# Fitting a nanobody to a fungal protein

The target is a putative ethyl tert-butyl ether degradation protein from Xylariales. Its binding site combines a helical surface with neighbouring loop and strand residues.

Target sequence: MSATPRTTISISYPQGTKFDMDYYLTKHMPLARAKWAQYGLKGCKVVQYGGADGAPYSVQSLLDFDSAEGWTRAVASPEAQDVMADVANFADKRPSMWVGGTVKEESC

Starting nanobody (VHH): EVQLQASGGGLVQPGGSLRLSCAASGIDGRIWTMSWYRQAPGKQREVVATILINGRTNYQDSVEGRFTISRDMAKNTVYLQMNSLKPEDTAVYFCNAAILFYGLEEYWGQGTQVTVSS

The predicted pose of the binder on its target:
Amino acid sequence: MSATPRTTISISYPQGTKFDMDYYLTKHMPLARAKWAQYGLKGCKVVQYGGADGAPYSVQSLLDFDSAEGWTRAVASPEAQDVMADVANFADKRPSMWVGGTVKEESC
Amino acid sequence: EVQLQASGGGLVQPGGSLRLSCAASGIDGRIWTMSWYRQAPGKQREVVATILINGRTNYQDSVEGRFTISRDMAKNTVYLQMNSLKPEDTAVYFCNAAILFYGLEEYWGQGTQVTVSS
């Protein structure tokens, strides 16, 4: 059991976003990992939704941080400028971003 | 406590120029984008120009080549230089900032009226 709360960052791109998935997976995510691992970024899950089921987002990433403090440091860091600015290279719309405490993570 | 103060609107002849300013105060996070939007009577508010954290700019097709967005990072102020103004540019112009504290939050300034008329 971790002594600090794990933290999940939800980054969601609305339906209709012109989204370059190849760039995202091969350029953006490695950039984010390279810049933010030092602040506790441990992994991510990238989900692509179909539009037919009424989902409000077409692409969602869930970033796994060791703690909320790690996320706060990542956002405040000089490196955040590069990560945030790179979004314009793969998406034509700004994402929604929320921060949540990870209550449980379980493999079944 | 984030406040955006827009200014610089006015009445101008077709073909004329105006420069809008938007000063941001109370920033306790990192500015991701600053943008100008406009809303003509009876129409929806639409994005006109955006400047990103790295200085990249995007423009609505109808203003590209005529309008220039720029930024003074030391003053947290964004500008919209509007040249070759046309009657269809008549609208209330609003500045917008997307700021990352914990999550991502949007802030809006008061509108400034731009009227292009002979």

Numbering runs sequentially along each chain and follows no antibody scheme. Every structure and binding outcome here comes from computation, not experiment. Each variant changes the best nanobody so far, the incumbent, and is compared with it.

## Variant 1

Problem: How does Glu106Trp, in CDR3, fare?

Solution: It ranks far worse. Glu106 forms a salt bridge with target Arg94, which a bulky, neutral tryptophan cannot reproduce. No reliable binding pose emerges, and the starting design stays.

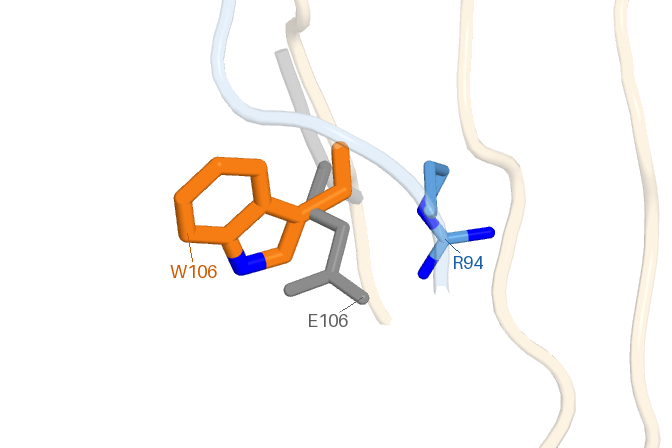
Glu106Trp is overlaid on the earlier pose by target Arg94, with the old side chain gray, the new orange and the target blue. Throughout, dashed lines are the polar contacts of just the one model drawn; the description keeps to bonds found in a majority of the models.

## Variant 2

Problem: What does Arg30Phe do in CDR1?

Solution: The variant ranks far worse and is dropped. Arg30 hydrogen-bonds to the backbone of target Val75 and Ser77 and rests against Ala80. Phenylalanine's ring cannot donate such bonds, which may explain why the pose becomes uncertain.

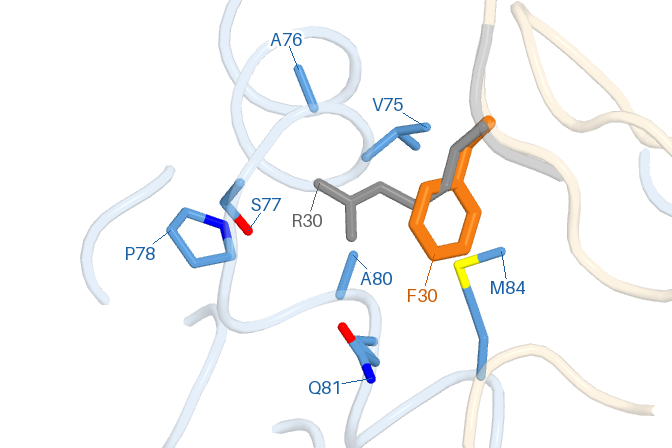
Arg30Phe is overlaid on the earlier pose near target Val75, Ser77 and Ala80.

## Variant 3

Problem: Where does Ile53Asn, in CDR2, rank?

Solution: It ranks worse, so isoleucine stays. Ile53 lies against target Gln81, Met84 and Ala85. A polar amide probably suits this largely nonpolar helical patch less well, and the variant cannot be placed reliably.

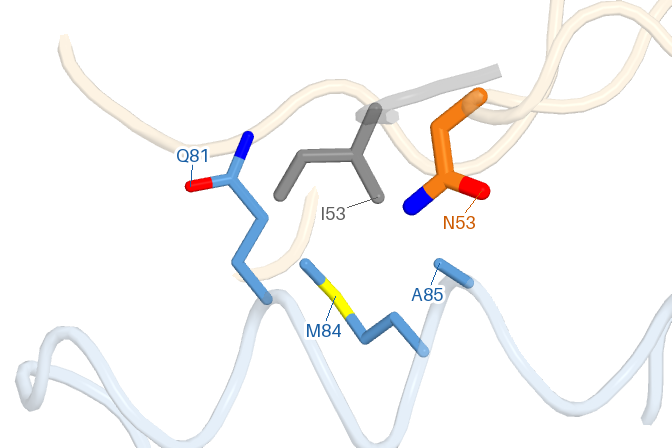
Ile53Asn appears with target Gln81, Met84 and Ala85.

## Variant 4

Problem: What follows from Leu100Thr in CDR3?

Solution: The design ranks far worse and is discarded. Leu100 reaches the hydrophobic side chains of target Val75, Met84 and Met97. Threonine, which yields no dependable pose, is probably too short and polar to fill that space.

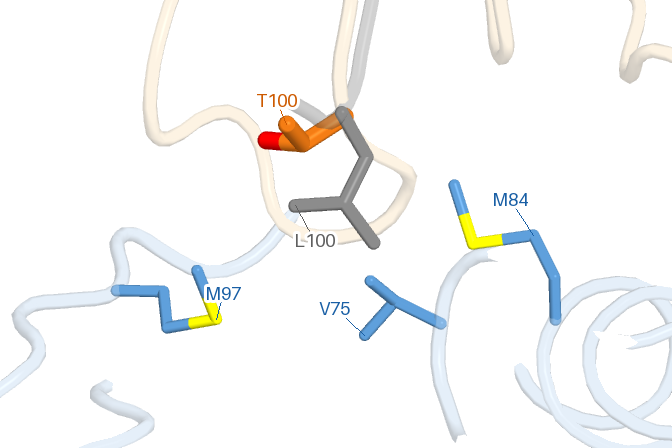
Leu100Thr is shown with target Val75, Met84 and Met97.

## Variant 5

Problem: How does Arg30Lys + Asn58Lys, spanning CDR1 and CDR2, compare?

Solution: It ranks better and becomes the incumbent. Lys30 trades arginine's hydrogen bonds for one to the backbone of target Ala76, and lies along Val75, Ala76, Ala80 and Met84. Binder position 58 makes no lasting contact before or after. The contacts point to Lys30, but neither change is tested alone.

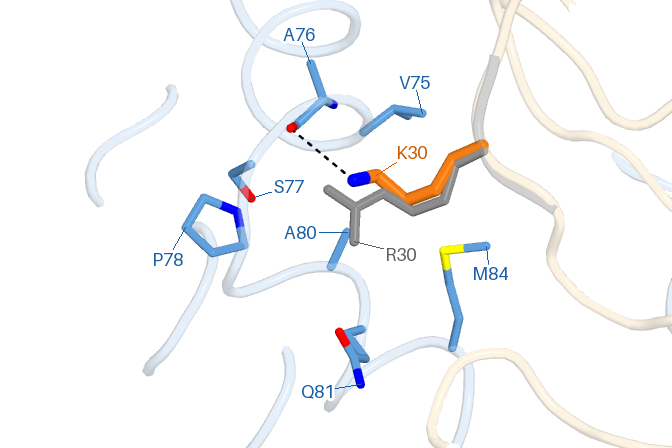
Arg30Lys appears with target Val75, Ala76, Ala80 and Met84.

## Variant 6

Problem: What is the effect of Asn54Asp in CDR2?

Solution: It ranks far worse and is not kept. Asn54 sits against target Ala85, whereas the aspartate variant finds no convincing pose. The change adds charge at nearly constant size, but this contact does not explain the drop.

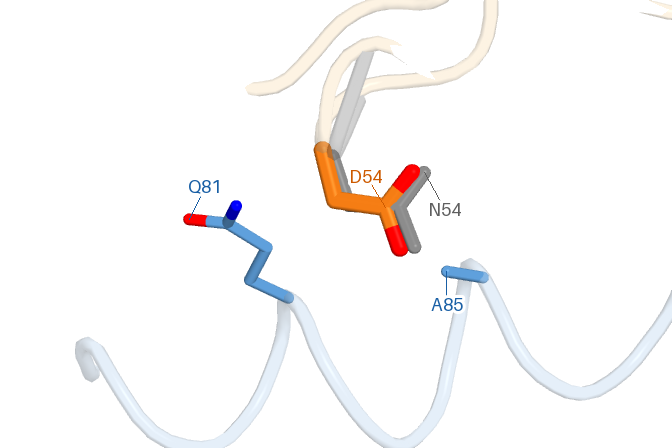
Asn54Asp is overlaid on the earlier pose near target Gln81 and Ala85.

## Variant 7

Problem: Where does Arg56Leu + Leu104Pro, in CDR2 and CDR3, land?

Solution: The pair ranks far worse, leaving the incumbent in place. Arg56 hydrogen-bonds to target Asn89, and Leu104 touches target Met97. Leucine cannot make that bond, and proline restricts the backbone, so either could account for the unsettled pose.

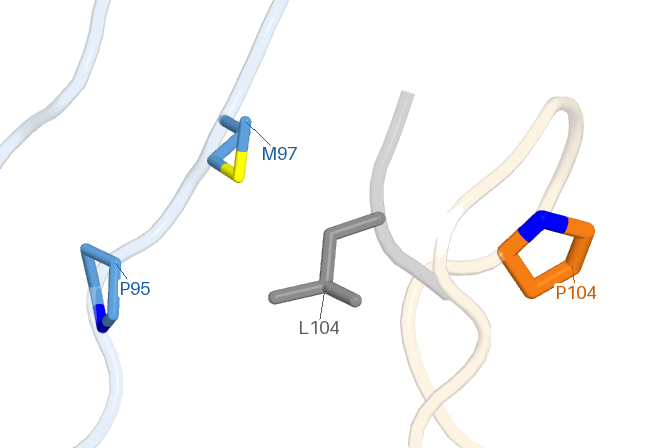
Leu104Pro is overlaid on the earlier pose near target Pro95 and Met97.

## Variant 8

Problem: How does Thr33Asp, in CDR1, fare?

Solution: It ranks better and is carried forward. Threonine's hydrogen bond to target Arg94 becomes a salt bridge, so charge pairing is the likely benefit. Binder Lys58 also gains a hydrogen bond to the backbone of target Asp92.

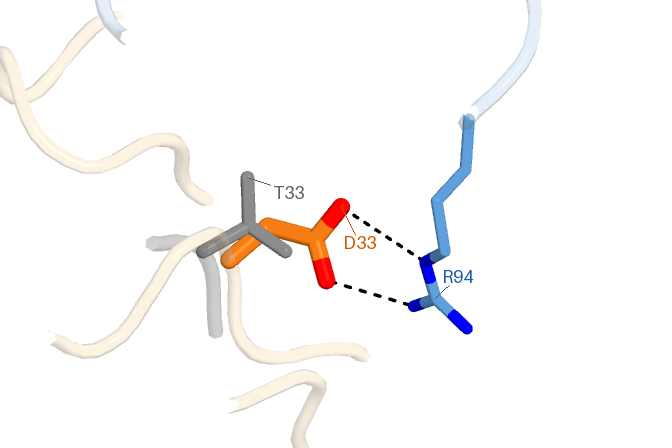
Thr33Asp is shown with target Arg94.

## Variant 9

Problem: What does Glu105Asp do in CDR3?

Solution: The rank is about the same, and the incumbent stays. Neither acid holds a steady contact with the target, so shortening the side chain plausibly matters little.

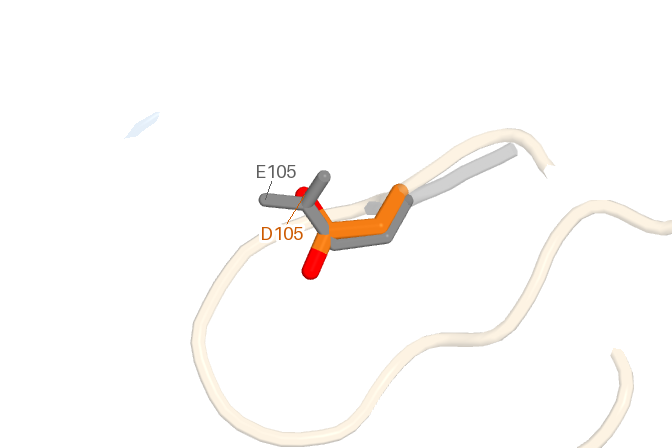
Glu105Asp is shown with no target residue close enough to draw.

## Variant 10

Problem: What follows from Gly103Pro in CDR3?

Solution: It ranks far worse, so glycine remains. Gly103 only grazes target Met97 and Val99. Proline meets target Trp98, but binder Lys30, Lys58 and Leu100 lose their contacts with target Ala76, Asp92 and Met84, respectively. A stiffer loop may shift how the whole nanobody sits.

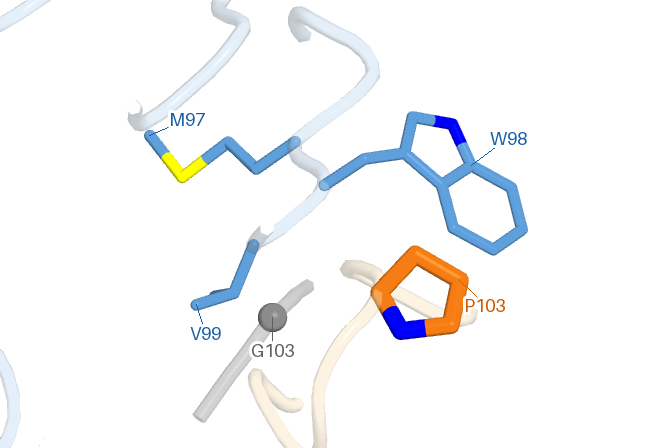
Gly103Pro appears with target Met97, Trp98 and Val99.

## Variant 11

Problem: How does Lys58Tyr + Tyr102Lys, in CDR2 and CDR3, compare?

Solution: It ranks about level and is not adopted. Tyr58 gives up the hydrogen bond to target Asp92 and leans on Ala88 instead. Lys102 loses tyrosine's packing against target Trp71 and Val99, but its backbone still bonds to Trp71. The two effects may be small or may cancel.

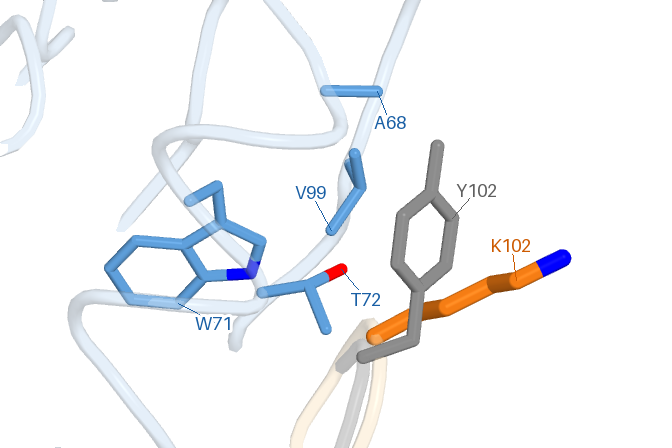
Tyr102Lys is shown with target Ala68, Trp71, Thr72 and Val99.

## Variant 12

Problem: Where does Asn54Thr + Ala98Pro, in CDR2 and CDR3, rank?

Solution: It ranks far worse and is set aside. Asn54 touches target Ala85 and Ala98 touches target Arg94, but the variant has no trustworthy pose. Threonine's branching or proline's rigidity could be responsible.

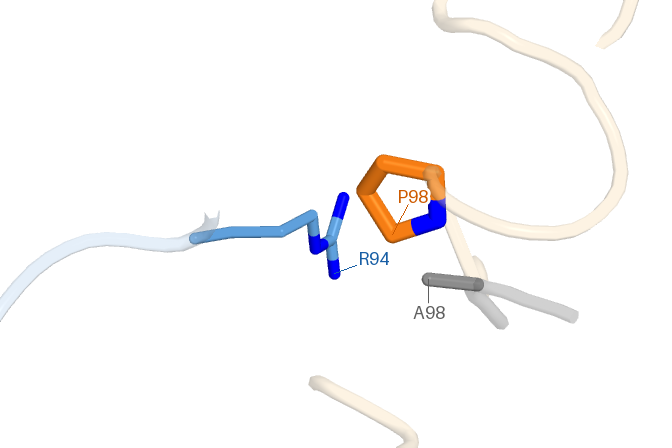
Ala98Pro is overlaid on the earlier pose by target Arg94.

## Variant 13

Problem: What does Asn54Asp do in the present incumbent?

Solution: This time it ranks better and becomes the incumbent. Asp54 keeps the contact with target Ala85, and binder Arg56 gains a hydrogen bond to that residue's backbone, perhaps steered by the acid. Only Thr33Asp separates this design from variant 6, so the effect appears to depend on binder position 33, though the contacts do not show why.

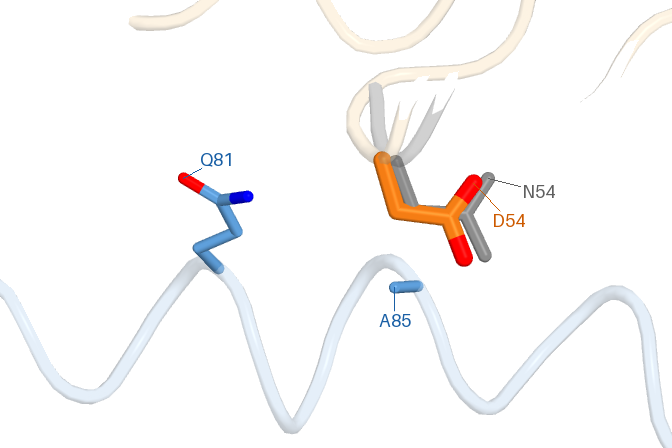
Asn54Asp appears with target Gln81 and Ala85.

## Variant 14

Problem: How does Ile31Leu, in CDR1, fare?

Solution: It ranks far worse and is dropped. Ile31 merely brushes target Met84, so direct contact does not explain why leucine leaves the pose uncertain. Isoleucine's branching may help shape the loop.

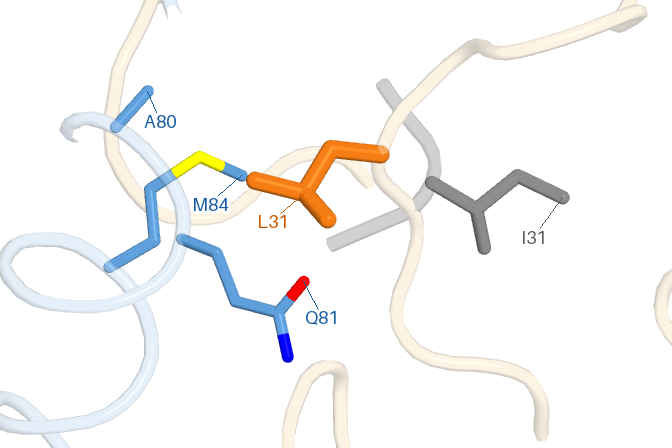
Ile31Leu is overlaid on the earlier pose near target Ala80, Gln81 and Met84.

## Variant 15

Problem: What is the effect of Leu104Phe in CDR3?

Solution: The variant ranks worse, so leucine stays. Leu104 fits against target Arg94, Pro95 and Met97 and makes a backbone-to-backbone hydrogen bond with Met97. Phenylalanine loses that bond and the Pro95 contact, possibly because its ring holds the loop away from the strand.

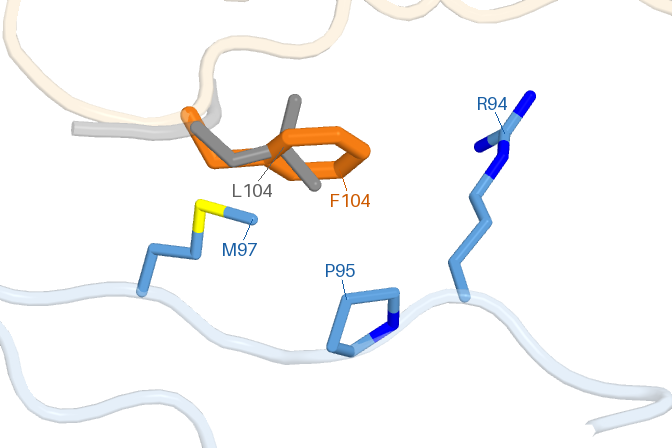
Leu104Phe is shown with target Arg94, Pro95 and Met97.

## Variant 16

Problem: Where does Asp33Asn, in CDR1, land?

Solution: It ranks far worse and is discarded. The neutral amide cannot keep the salt bridge to target Arg94, and no reliable pose remains. Charge may not be the whole story: neutral Thr33 is tolerated earlier, yet also fares badly alongside binder Asp54.

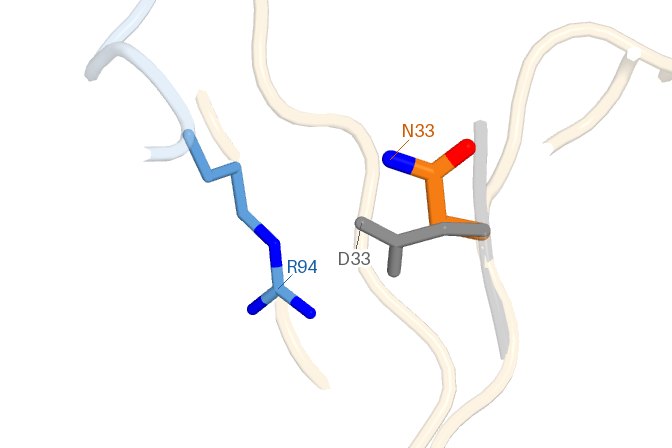
Asp33Asn is overlaid on the earlier pose by target Arg94.

## Variant 17

Problem: What does Asn96Val do at the base of CDR3?

Solution: The rank hardly moves, and the incumbent stands. Valine loses asparagine's hydrogen bond to target Arg94. New packing, of binder Lys30 against target Val75 and binder Trp32 against Arg94, may compensate.

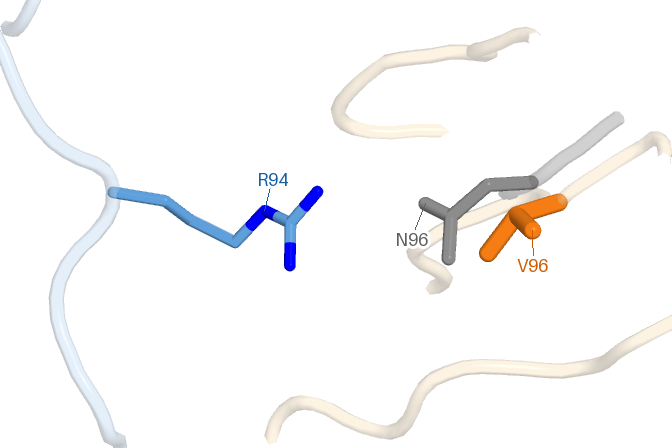
Asn96Val appears with target Arg94.

## Variant 18

Problem: How does Ala98Lys, in CDR3, compare?

Solution: It ranks far worse, so alanine remains. Ala98 tucks against target Arg94, where a long, positive lysine probably brings crowding and repulsion. The variant cannot be placed with confidence.

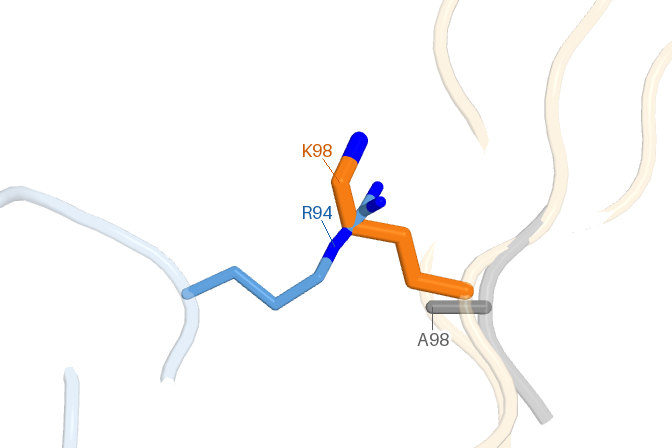
Ala98Lys is overlaid on the earlier pose by target Arg94.

## Variant 19

Problem: What follows from Phe101Tyr + Gly103Pro in CDR3?

Solution: The pair ranks far worse and is not kept. Phe101 skims target Val75, and tyrosine adds only a glancing contact with Trp71. Pro103 presses on target Met97 and Trp98, while binder Tyr102 and Leu104 lose their backbone hydrogen bonds and Leu104 leaves target Arg94. Proline is the likelier cause, given variant 10.

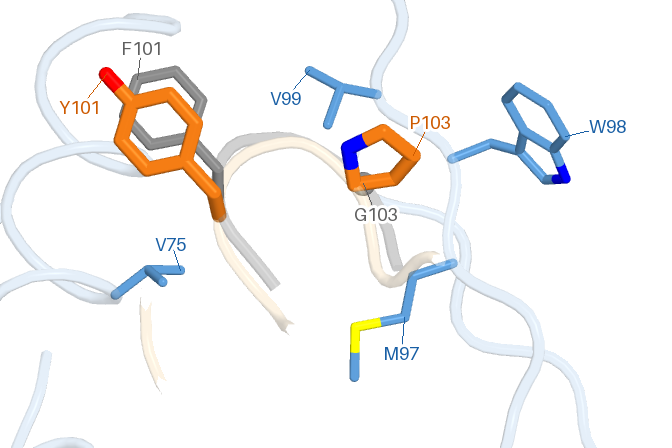
Phe101Tyr + Gly103Pro is shown with target Val75, Met97, Trp98 and Val99.

## What this target wants

The best design is variant 13, carrying Arg30Lys + Thr33Asp + Asn54Asp + Asn58Lys. It ranks far better than the start, with a confidently predicted interface.

Final sequence: EVQLQASGGGLVQPGGSLRLSCAASGIDGKIWDMSWYRQAPGKQREVVATILIDGRTKYQDSVEGRFTISRDMAKNTVYLQMNSLKPEDTAVYFCNAAILFYGLEEYWGQGTQVTVSS

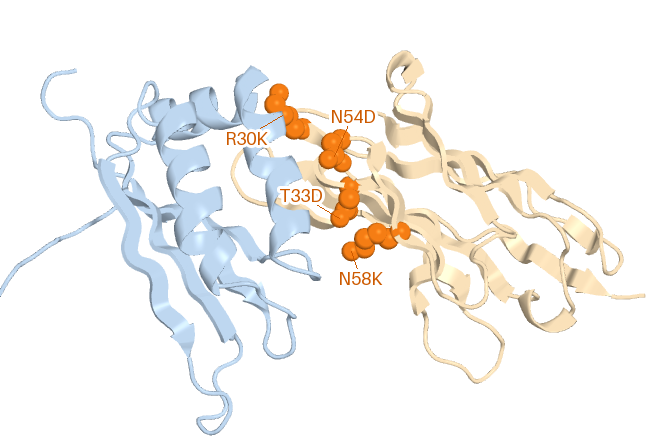
The final complex shows the target in pale blue and the binder in pale orange, with changed side chains as orange spheres.

The predictions favor flanking target Arg94 with acids at binder positions 33 and 106, with a small alanine at 98. They also favor hydrophobic cover around target Met84 and Met97, supplied by binder Trp32, Ile53, Leu100 and Leu104, although Trp32 is never varied.

Along the target's helices, binder Lys30 and Arg56 provide long hydrogen-bond donors, while Asp54 is favored only alongside Asp33. Binder positions 102 and 104 hydrogen-bond through their backbones, and 58, 96, 102 and 105 appear to tolerate some change.

In the binder, the predictions disfavor proline at 103, aromatic rings at 30, 104 or 106, small polar residues at 53 or 100, lysine at 98 and even leucine at 31.